Variants of a nanobody against a DUF2200 domain-containing protein

Target, a DUF2200 domain-containing protein: MNKATNHNERIRTMTFASVYPHYVAKIEKKGRTKAELHQVITWLTGYDEADILRHIRENSTFETFFAEATLNPNASLITGVICGYRVEEIEDPLTQQVRYLDKLVDELAKGRKMEKILRAS

Starting nanobody, numbered sequentially along its chain: DVQLVESGGGLVQAGGSLRLSCAASGFTFSDYMMYWGRQAPGKGREWVSFISRSGDITAYASSVKGRFTISRDNAKNTLYLQMNNLKPEDTALYYCAKGDGGRGQSGSHSWGQGTQVTVSS

Folding the sequences together gives this model.
């Protein structure tokens, strides 16, 4: 097993609820809001607030979280480095989806304008 | 077949208001997030706003934030855009789009012919 395969396996067992407080802390430290975080999640996944809260309450794995989502077709316009990887070059679909979310949250924390974060085509 | 029929456009003086409607059919409207987009003559398409399935999460392009309000009535299968304090630069063909991973959300085959908004000085 190479490191990429082990990483993908760790991603499959992670839960959205375990990561969500870290997302909130990251963006709030930079003056952004939980409401803005939810706008980003909604854009990527099609989830409304009730869906987001349900996945937290149910302790959904990222596999379940993204399997039930309607992934934004413009997600493929998300490029660049996050967590040491170029997002557009990630081969494992679930890992890439999680890194899409990580990348958008990172951009929110870095003060990027919402219309630049939410890719348009 | 998915059908989206926009209406409510017209000619209005700068500072005026219009309310656009999008009548949806051929799918379960309440299951999908929805978008408004626009295209000015000779320019590319841009997204204007989106709204979550229940309507509890909305987002706006910075050029319209504070002036436009997206809403939906799931009982009537209708999406709305209230446009206040209109400016000549808001002149465009306005269209709605169904939020779907496979259907292109900002101007796919799911949008209708659009409704023209023309703002005169």
């Amino acid at each position: 097993m190479n490191k990429a395969t082990n990483h993908n396996e760790r991603i499959r067992t992670m839960t959205f609820a375990s990561v969500y407080p870290h997302y909130v802390a990251k963006i709030e430290k930079k003056g952004r809001t939980k409401a803005e975080l939810h706008q980003v999640i909604t854009w990527l996944t099609g989830y409304d607030e009730a869906d987001i809260l349900r996945h937290i309450r149910e302790n959904s794995t990222f596999e379940t979280f993204f399997a039930e989502a309607t992934l934004n077709p413009n997600a493929s316009l998300i490029t660049g480095v996050i967590c040491g990887y170029r997002v557009e070059e990630i081969e494992d679909p679930l890992t890439q989806q999680v890194r899409y979310l990580d990348k958008l949250v990172d951009e929110l924390a870095k003060g990027r304008k919402m219309e630049k974060i939410l890719r348009a085509s | 077949d998915v059908q989206l029929v926009e209406s409510g456009g017209g000619l209005v003086q700068a500072g005026g208001s219009l309310r656009l409607s999008c009548a949806a059919s051929g799918f379960t409207f309440s299951d999908y997030m929805m978008y408004w987009g626009r295209q000015a003559p000779g320019k590319g398409r841009e997204w204007v706003s989106f709204i979550s399935r229940s309507g509890d999460i909305t987002a706006y392009a910075s050029s319209v934030k504070g002036r436009f309000t997206i809403s939906r009535d799931n009982a009537k299968n209708t999406l709305y855009l209230q446009m206040n304090n209109l400016k000549p630069e808001d002149t465009a063909l306005y269209y709605c789009a169904k939020g779907d991973g496979g259907r292109g959300q900002s101007g796919s085959h799911s949008w209708g012919q659009g409704t023209q908004v023309t703002v005169s000085s």

Every structure and binding effect described here is a computational prediction, not a measurement.

1. Suppose R53Y is introduced into the binder's CDR2. What happens to binding? It probably weakens, so the starting design remains the current lead. Arg53 forms a salt bridge with target Asp51, which a neutral tyrosine cannot make. That loss may be the cause, though the mutant cannot be placed reliably on the target.

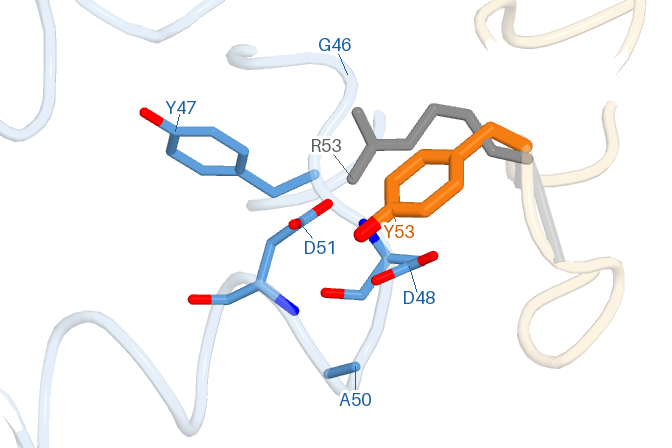
R53Y overlaid on the earlier pose near target Asp48 and Asp51, with the old side chain gray, the new one orange and target residues blue. Throughout, dashed lines are the polar contacts of just the one model drawn; the discussion ignores those that don't recur across predictions.

2. Is S54F, also in CDR2, likely to harm binding? Yes, it is likely harmful. Ser54 hydrogen-bonds to target Asp48, whereas the mutant has no convincing bound structure. A large nonpolar ring is presumably a poor substitute for a hydroxyl beside a carboxylate.

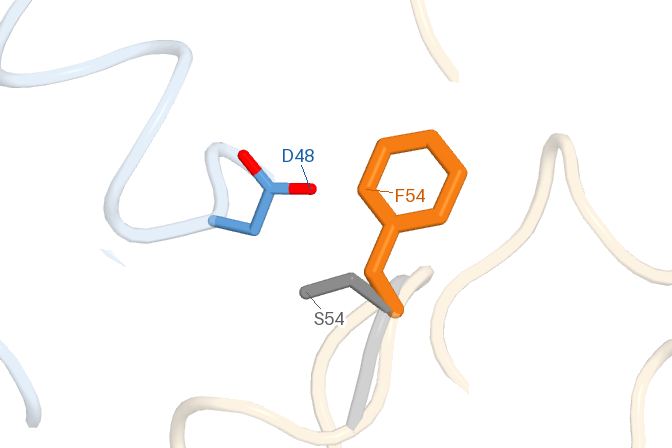
S54F overlaid on the earlier pose beside target Asp48.

3. What does S108K/H109I in CDR3 do to binding? It greatly strengthens predicted binding, and this mutant becomes the current lead. Neither old residue keeps a steady hold on the target, nor does Lys108, and Ile109 only grazes target Asn74. Binder Ile57 also loses its contact with target Asp48. These changes do not explain the gain, and neither swap can be credited alone.

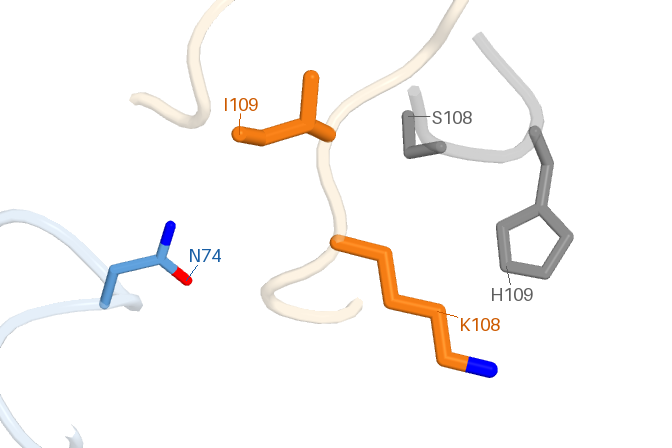
S108K/H109I near target Asn74, with the old binder overlaid on the new pose.

4. Suppose D56S is made in CDR2. How does binding respond? It likely improves a great deal, and the swap is carried forward. Asp56 holds a negative charge close to target Asp48. Serine hydrogen-bonds to that residue instead, while keeping the bond to the backbone of target Glu49. Turning a repulsion into a hydrogen bond plausibly outweighs the loss of a backbone bond from binder Arg53 to Asp48.

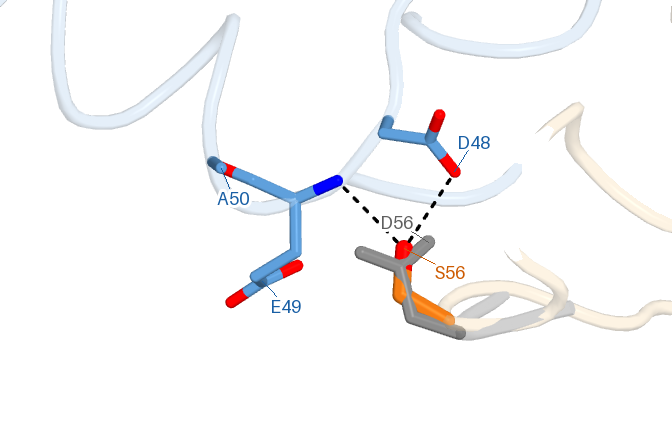
D56S beside target Asp48, Glu49 and Ala50.

5. Is D100P in CDR3 likely to be harmful? No, it is likely beneficial, and it joins S108K/H109I and D56S in the current lead. Asp100 rests against target Thr70 and Pro73, while proline keeps only the Pro73 contact. Binder Arg53 also gains a salt bridge to target Asp48. Proline may help by stiffening the loop in a suitable shape.

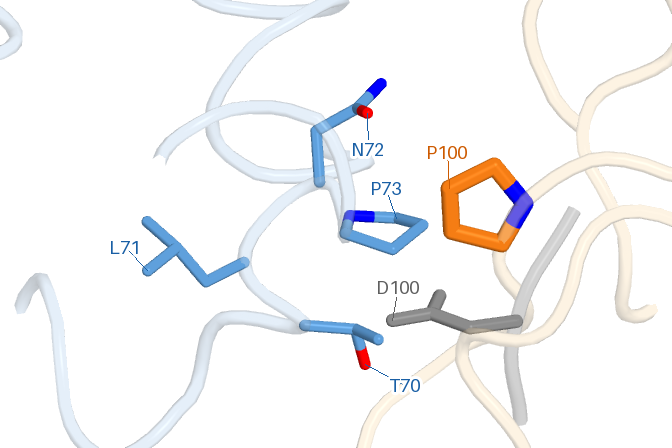
D100P beside target Thr70, Asn72 and Pro73.

6. What does I57Y in CDR2 do to binding? It sharply weakens predicted binding. Ile57 nestles among target His38, Gln39, Thr42 and Glu49, and with tyrosine no dependable binding arrangement emerges. The site may be too tight for the ring.

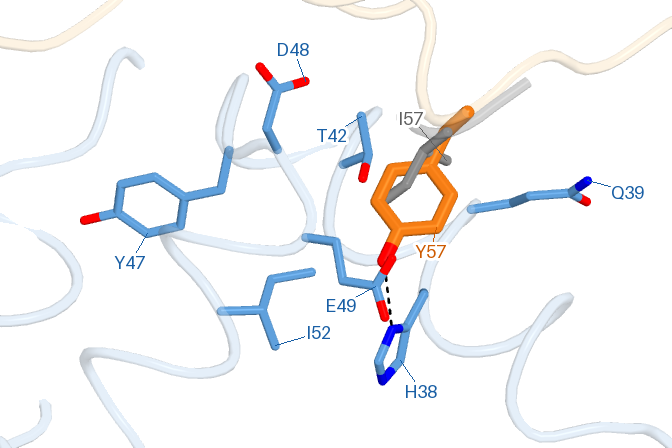
I57Y among target His38, Gln39, Thr42 and Glu49.

7. Suppose S56D/P100G is introduced, altering CDR2 and CDR3. What happens to binding? It probably weakens greatly. Aspartate replaces Ser56's hydrogen bond to target Asp48 with a like charge, and glycine gives up Pro100's packing against target Pro73, merely brushing Thr70. Binder Ser52 and Ser54 each lose a bond to Asp48, and binder Arg103 comes near the similarly charged target Arg54. Repulsion and a looser loop may both contribute.

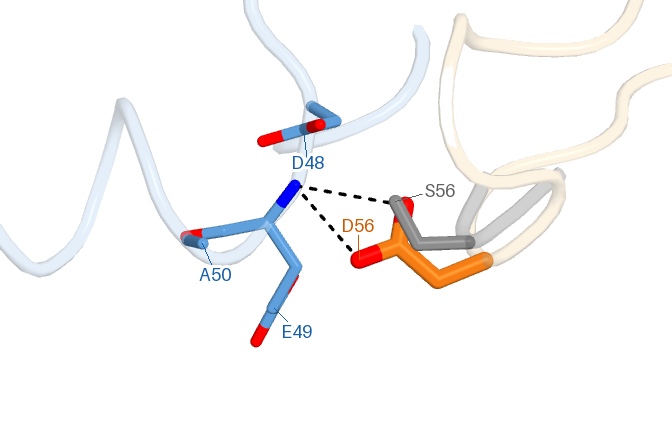
The S56D swap beside target Asp48 and Glu49.

8. Is A59L in CDR2 likely to hurt binding? Yes, and probably severely. Ala59 lies against target Gln39. Leucine keeps that contact and also reaches target Met114 and Leu118, but binder Ala61 parts from target Glu115. The extra bulk may wedge the neighboring framework away from the target.

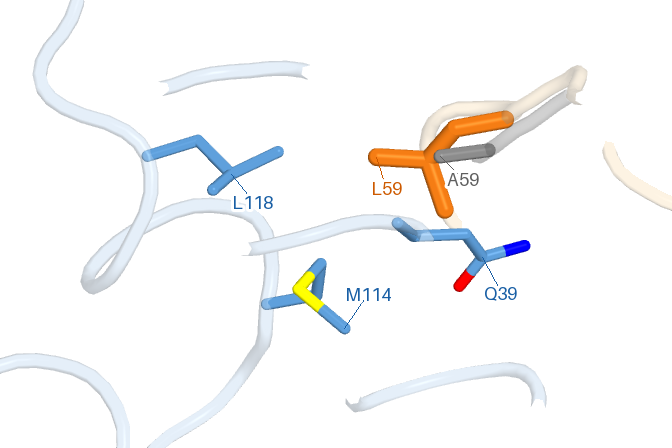
A59L near target Gln39, Met114 and Leu118.

9. What does G101Y in CDR3 do to binding? Nothing notable; predicted binding holds steady, and the swap is not kept. Gly101's backbone hydrogen bond to target Thr70 gives way to a glancing contact, while binder Gly104 gains backbone bonds to target Ala67 and Ala69. The loop appears to trade one attachment for another.

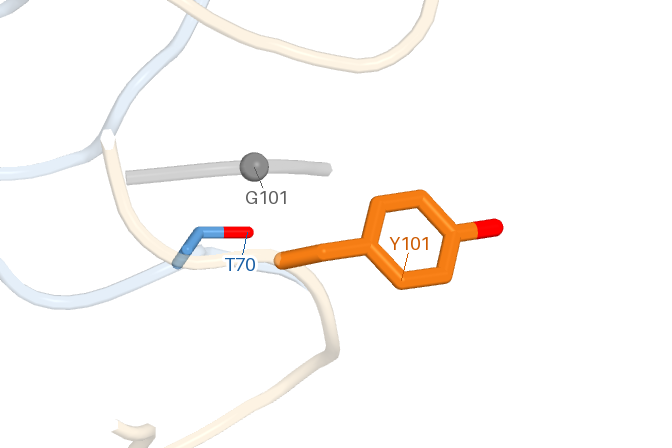
G101Y beside target Thr70.

10. Suppose G107I is made in CDR3. How does binding change? Probably very little, so the current lead stands. Gly107 skims target Thr70 and Pro73, and isoleucine settles more fully against Thr70. Added nonpolar contact here seems to bring little net benefit.

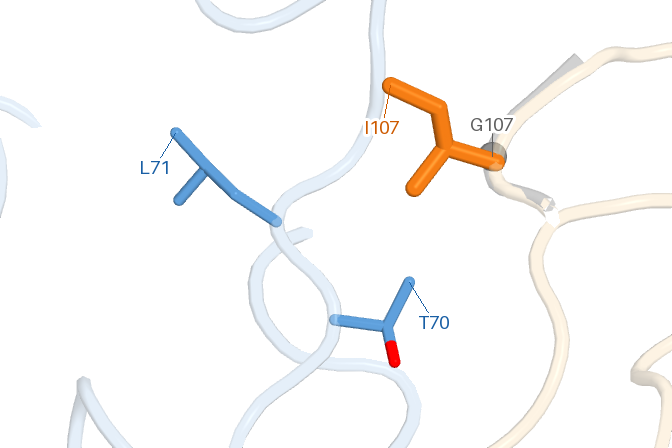
G107I near target Thr70 and Leu71.

11. Is I57F in CDR2 likely to be harmful? Yes, it is likely very harmful. Where Ile57 fits against target His38, Gln39, Thr42 and Glu49, phenylalanine leaves the binder's placement uncertain. Since tyrosine fares similarly, the trouble probably lies in the ring's size and shape more than in a hydroxyl.

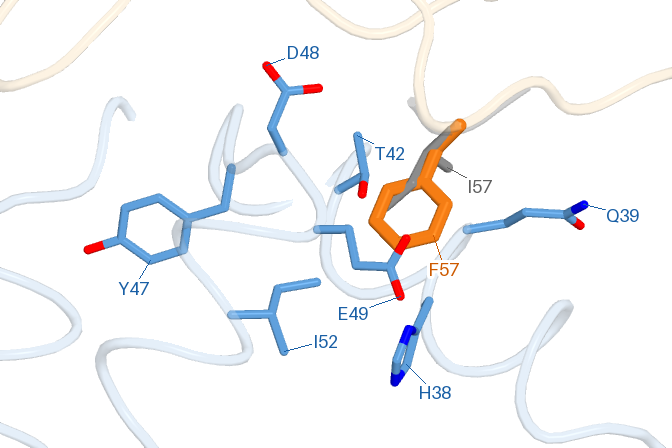
I57F among target His38, Gln39, Thr42 and Glu49.

12. What does S56N/A59Y in CDR2 do to binding? It weakens binding in the model. Asn56 lacks serine's hydrogen bonds to target Asp48 and Glu49 and hardly reaches either. Tyr59 extends beyond target Gln39 to Met114 and Leu118, while the binder's framework Trp47 leaves target Met114, Glu115 and Leu118 for Ala120. Lost bonds and crowding could both matter, but this pair cannot separate them.

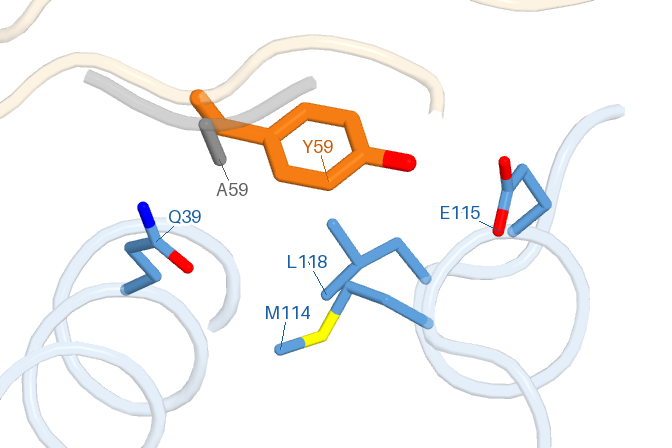
The A59Y swap near target Gln39, Met114, Glu115 and Leu118.

13. Suppose I109L is introduced into CDR3. What happens to binding? Probably little at all, and isoleucine stays. In the current lead, Ile109 leans on target Pro73. Leucine makes no lasting contact, and binder Arg103 comes away from target Glu68, which suggests that neither contact is essential.

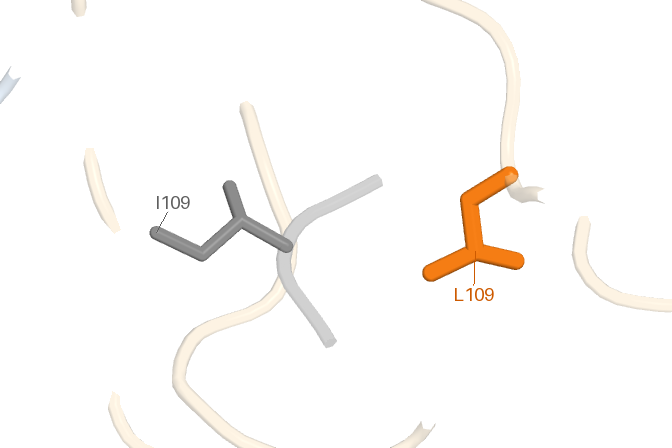
I109L with the old binder overlaid on the new pose and no target residue near enough to draw.

14. Is S54T in CDR2 likely to harm binding? No, it is likely neutral, and the current lead is unchanged. Threonine preserves serine's backbone and side-chain hydrogen bonds to target Asp48 and adds some packing there. Set beside S54F, this points to a small hydroxyl-bearing residue as the useful feature.

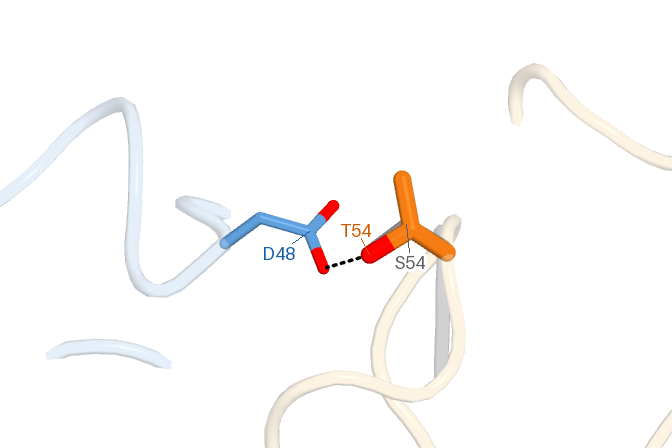
S54T beside target Asp48.

15. What does I57L in CDR2 do to binding? It is predicted to weaken binding greatly. Leucine retains isoleucine's contacts with target Thr42 and Glu49 and adds Asp48, but lets go of His38 and Gln39. A new contact between binder Tyr35 and target Trp43 apparently does not compensate. Because the two side chains are the same size, isoleucine's branching probably provides the fit against this target helix.

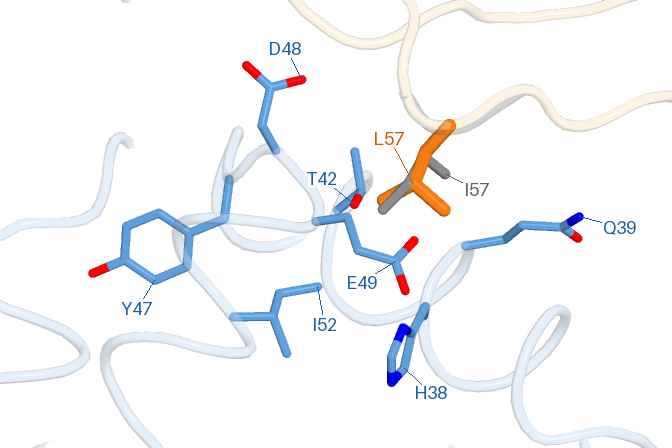
I57L among target His38, Gln39, Thr42, Asp48 and Glu49.

16. Suppose S52N/T58S is made in CDR2. How does binding fare? It probably becomes much weaker. Asn52 still hydrogen-bonds to target Asp48, though without serine's packing, and Ser58 keeps the backbone bond to target Gln39. Nearby, however, binder Ser54 loses its backbone bond to Asp48, and Ser56 loses its bonds to target Asp48 and Glu49. The longer asparagine may disturb this network, although T58S could share the responsibility.

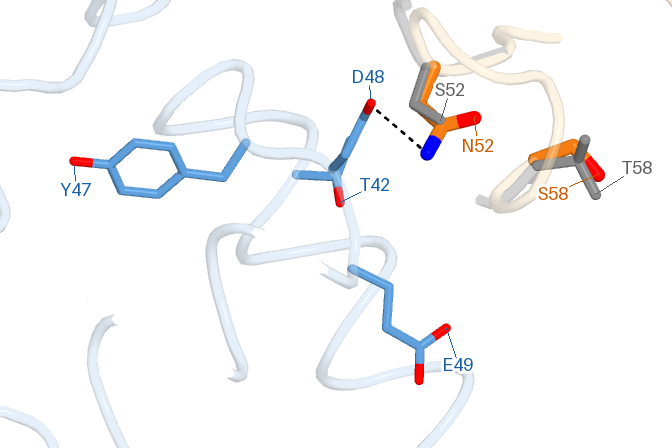
S52N/T58S near target Thr42, Tyr47, Asp48 and Glu49.

17. Is F50V/G101Y, spanning CDR2 and CDR3, likely to be harmful? Yes, a large loss is expected. In the current lead, Phe50 covers target Gln39, Thr42, Trp43 and Leu118, and Gly101 bonds to target Thr70. The mutant yields no trustworthy complex. As G101Y alone changes little, the likelier cause is that valine cannot fill the space the ring occupies.

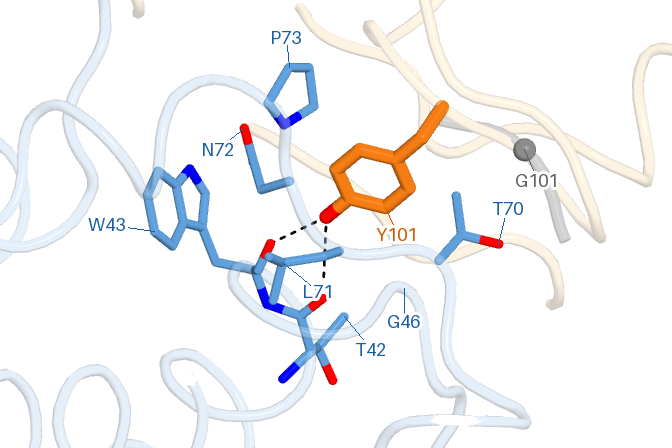
The G101Y swap with target Trp43, Thr70, Asn72 and Pro73.

18. What does S56D alone do to binding? It weakens predicted binding. Aspartate at this CDR2 position keeps the bond to the backbone of target Glu49 and lies against both Glu49 and Asp48, but a like charge replaces serine's hydrogen bond to Asp48. This supports repulsion as the drawback of aspartate here.

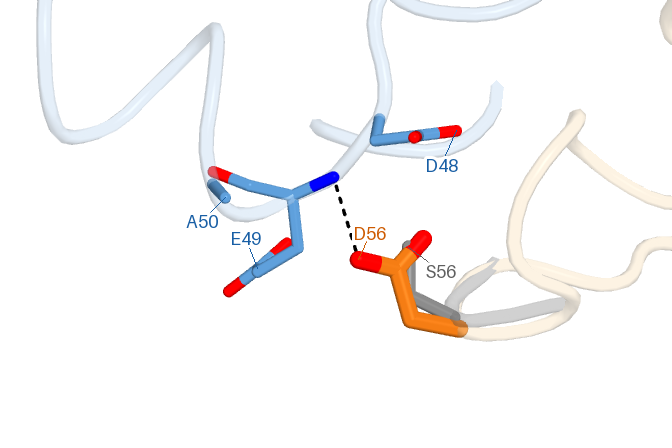
S56D beside target Asp48, Glu49 and Ala50.

The best design overall is mutant 5, which carries D56S/D100P/S108K/H109I. Its interface is modelled with confidence, and it is predicted to bind far better than the starting nanobody.

Its sequence: DVQLVESGGGLVQAGGSLRLSCAASGFTFSDYMMYWGRQAPGKGREWVSFISRSGSITAYASSVKGRFTISRDNAKNTLYLQMNNLKPEDTALYYCAKGPGGRGQSGKISWGQGTQVTVSS

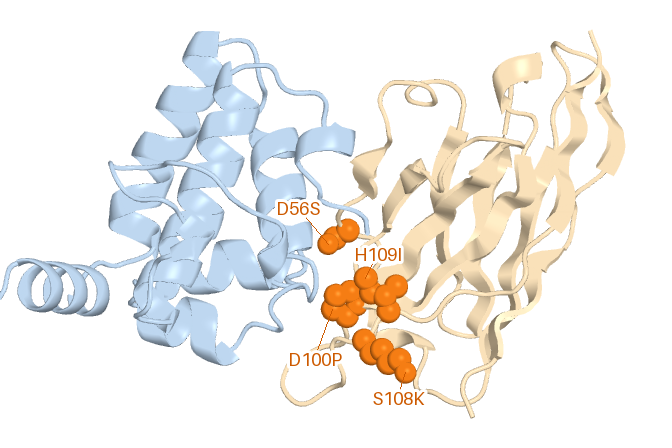
The final complex, with the target pale blue, the binder pale orange and the side chains that differ from the start as orange spheres.

So what does this target want from a binder? The predictions favor a CDR2 that meets the target's acidic Asp48 with small hydrogen-bond donors: serine at binder positions 52 and 56, and serine or threonine at 54. Beside them, Arg53 supplies a positive charge for target Asp48 and Asp51. For packing, they favor isoleucine specifically at 57, the ring of Phe50 and a small alanine at 59, which seems to leave room for framework Trp47 and Ala61 against the target patch of Met114, Glu115 and Leu118. Binder Tyr35 and Ser62 add hydrogen bonds to target Asn72 and Glu115, respectively, though no swap tests them.

In CDR3, the predictions favor Pro100 and the Lys108/Ile109 pair, while tolerating the single swaps tried at 101, 107 and 109. They disfavor a negative charge at 56, aromatic rings at 53, 54 or 57, leucine at 57 and bulk at 59. Shrinking Phe50 or enlarging Ser52 also looks risky, although each is seen only alongside another swap.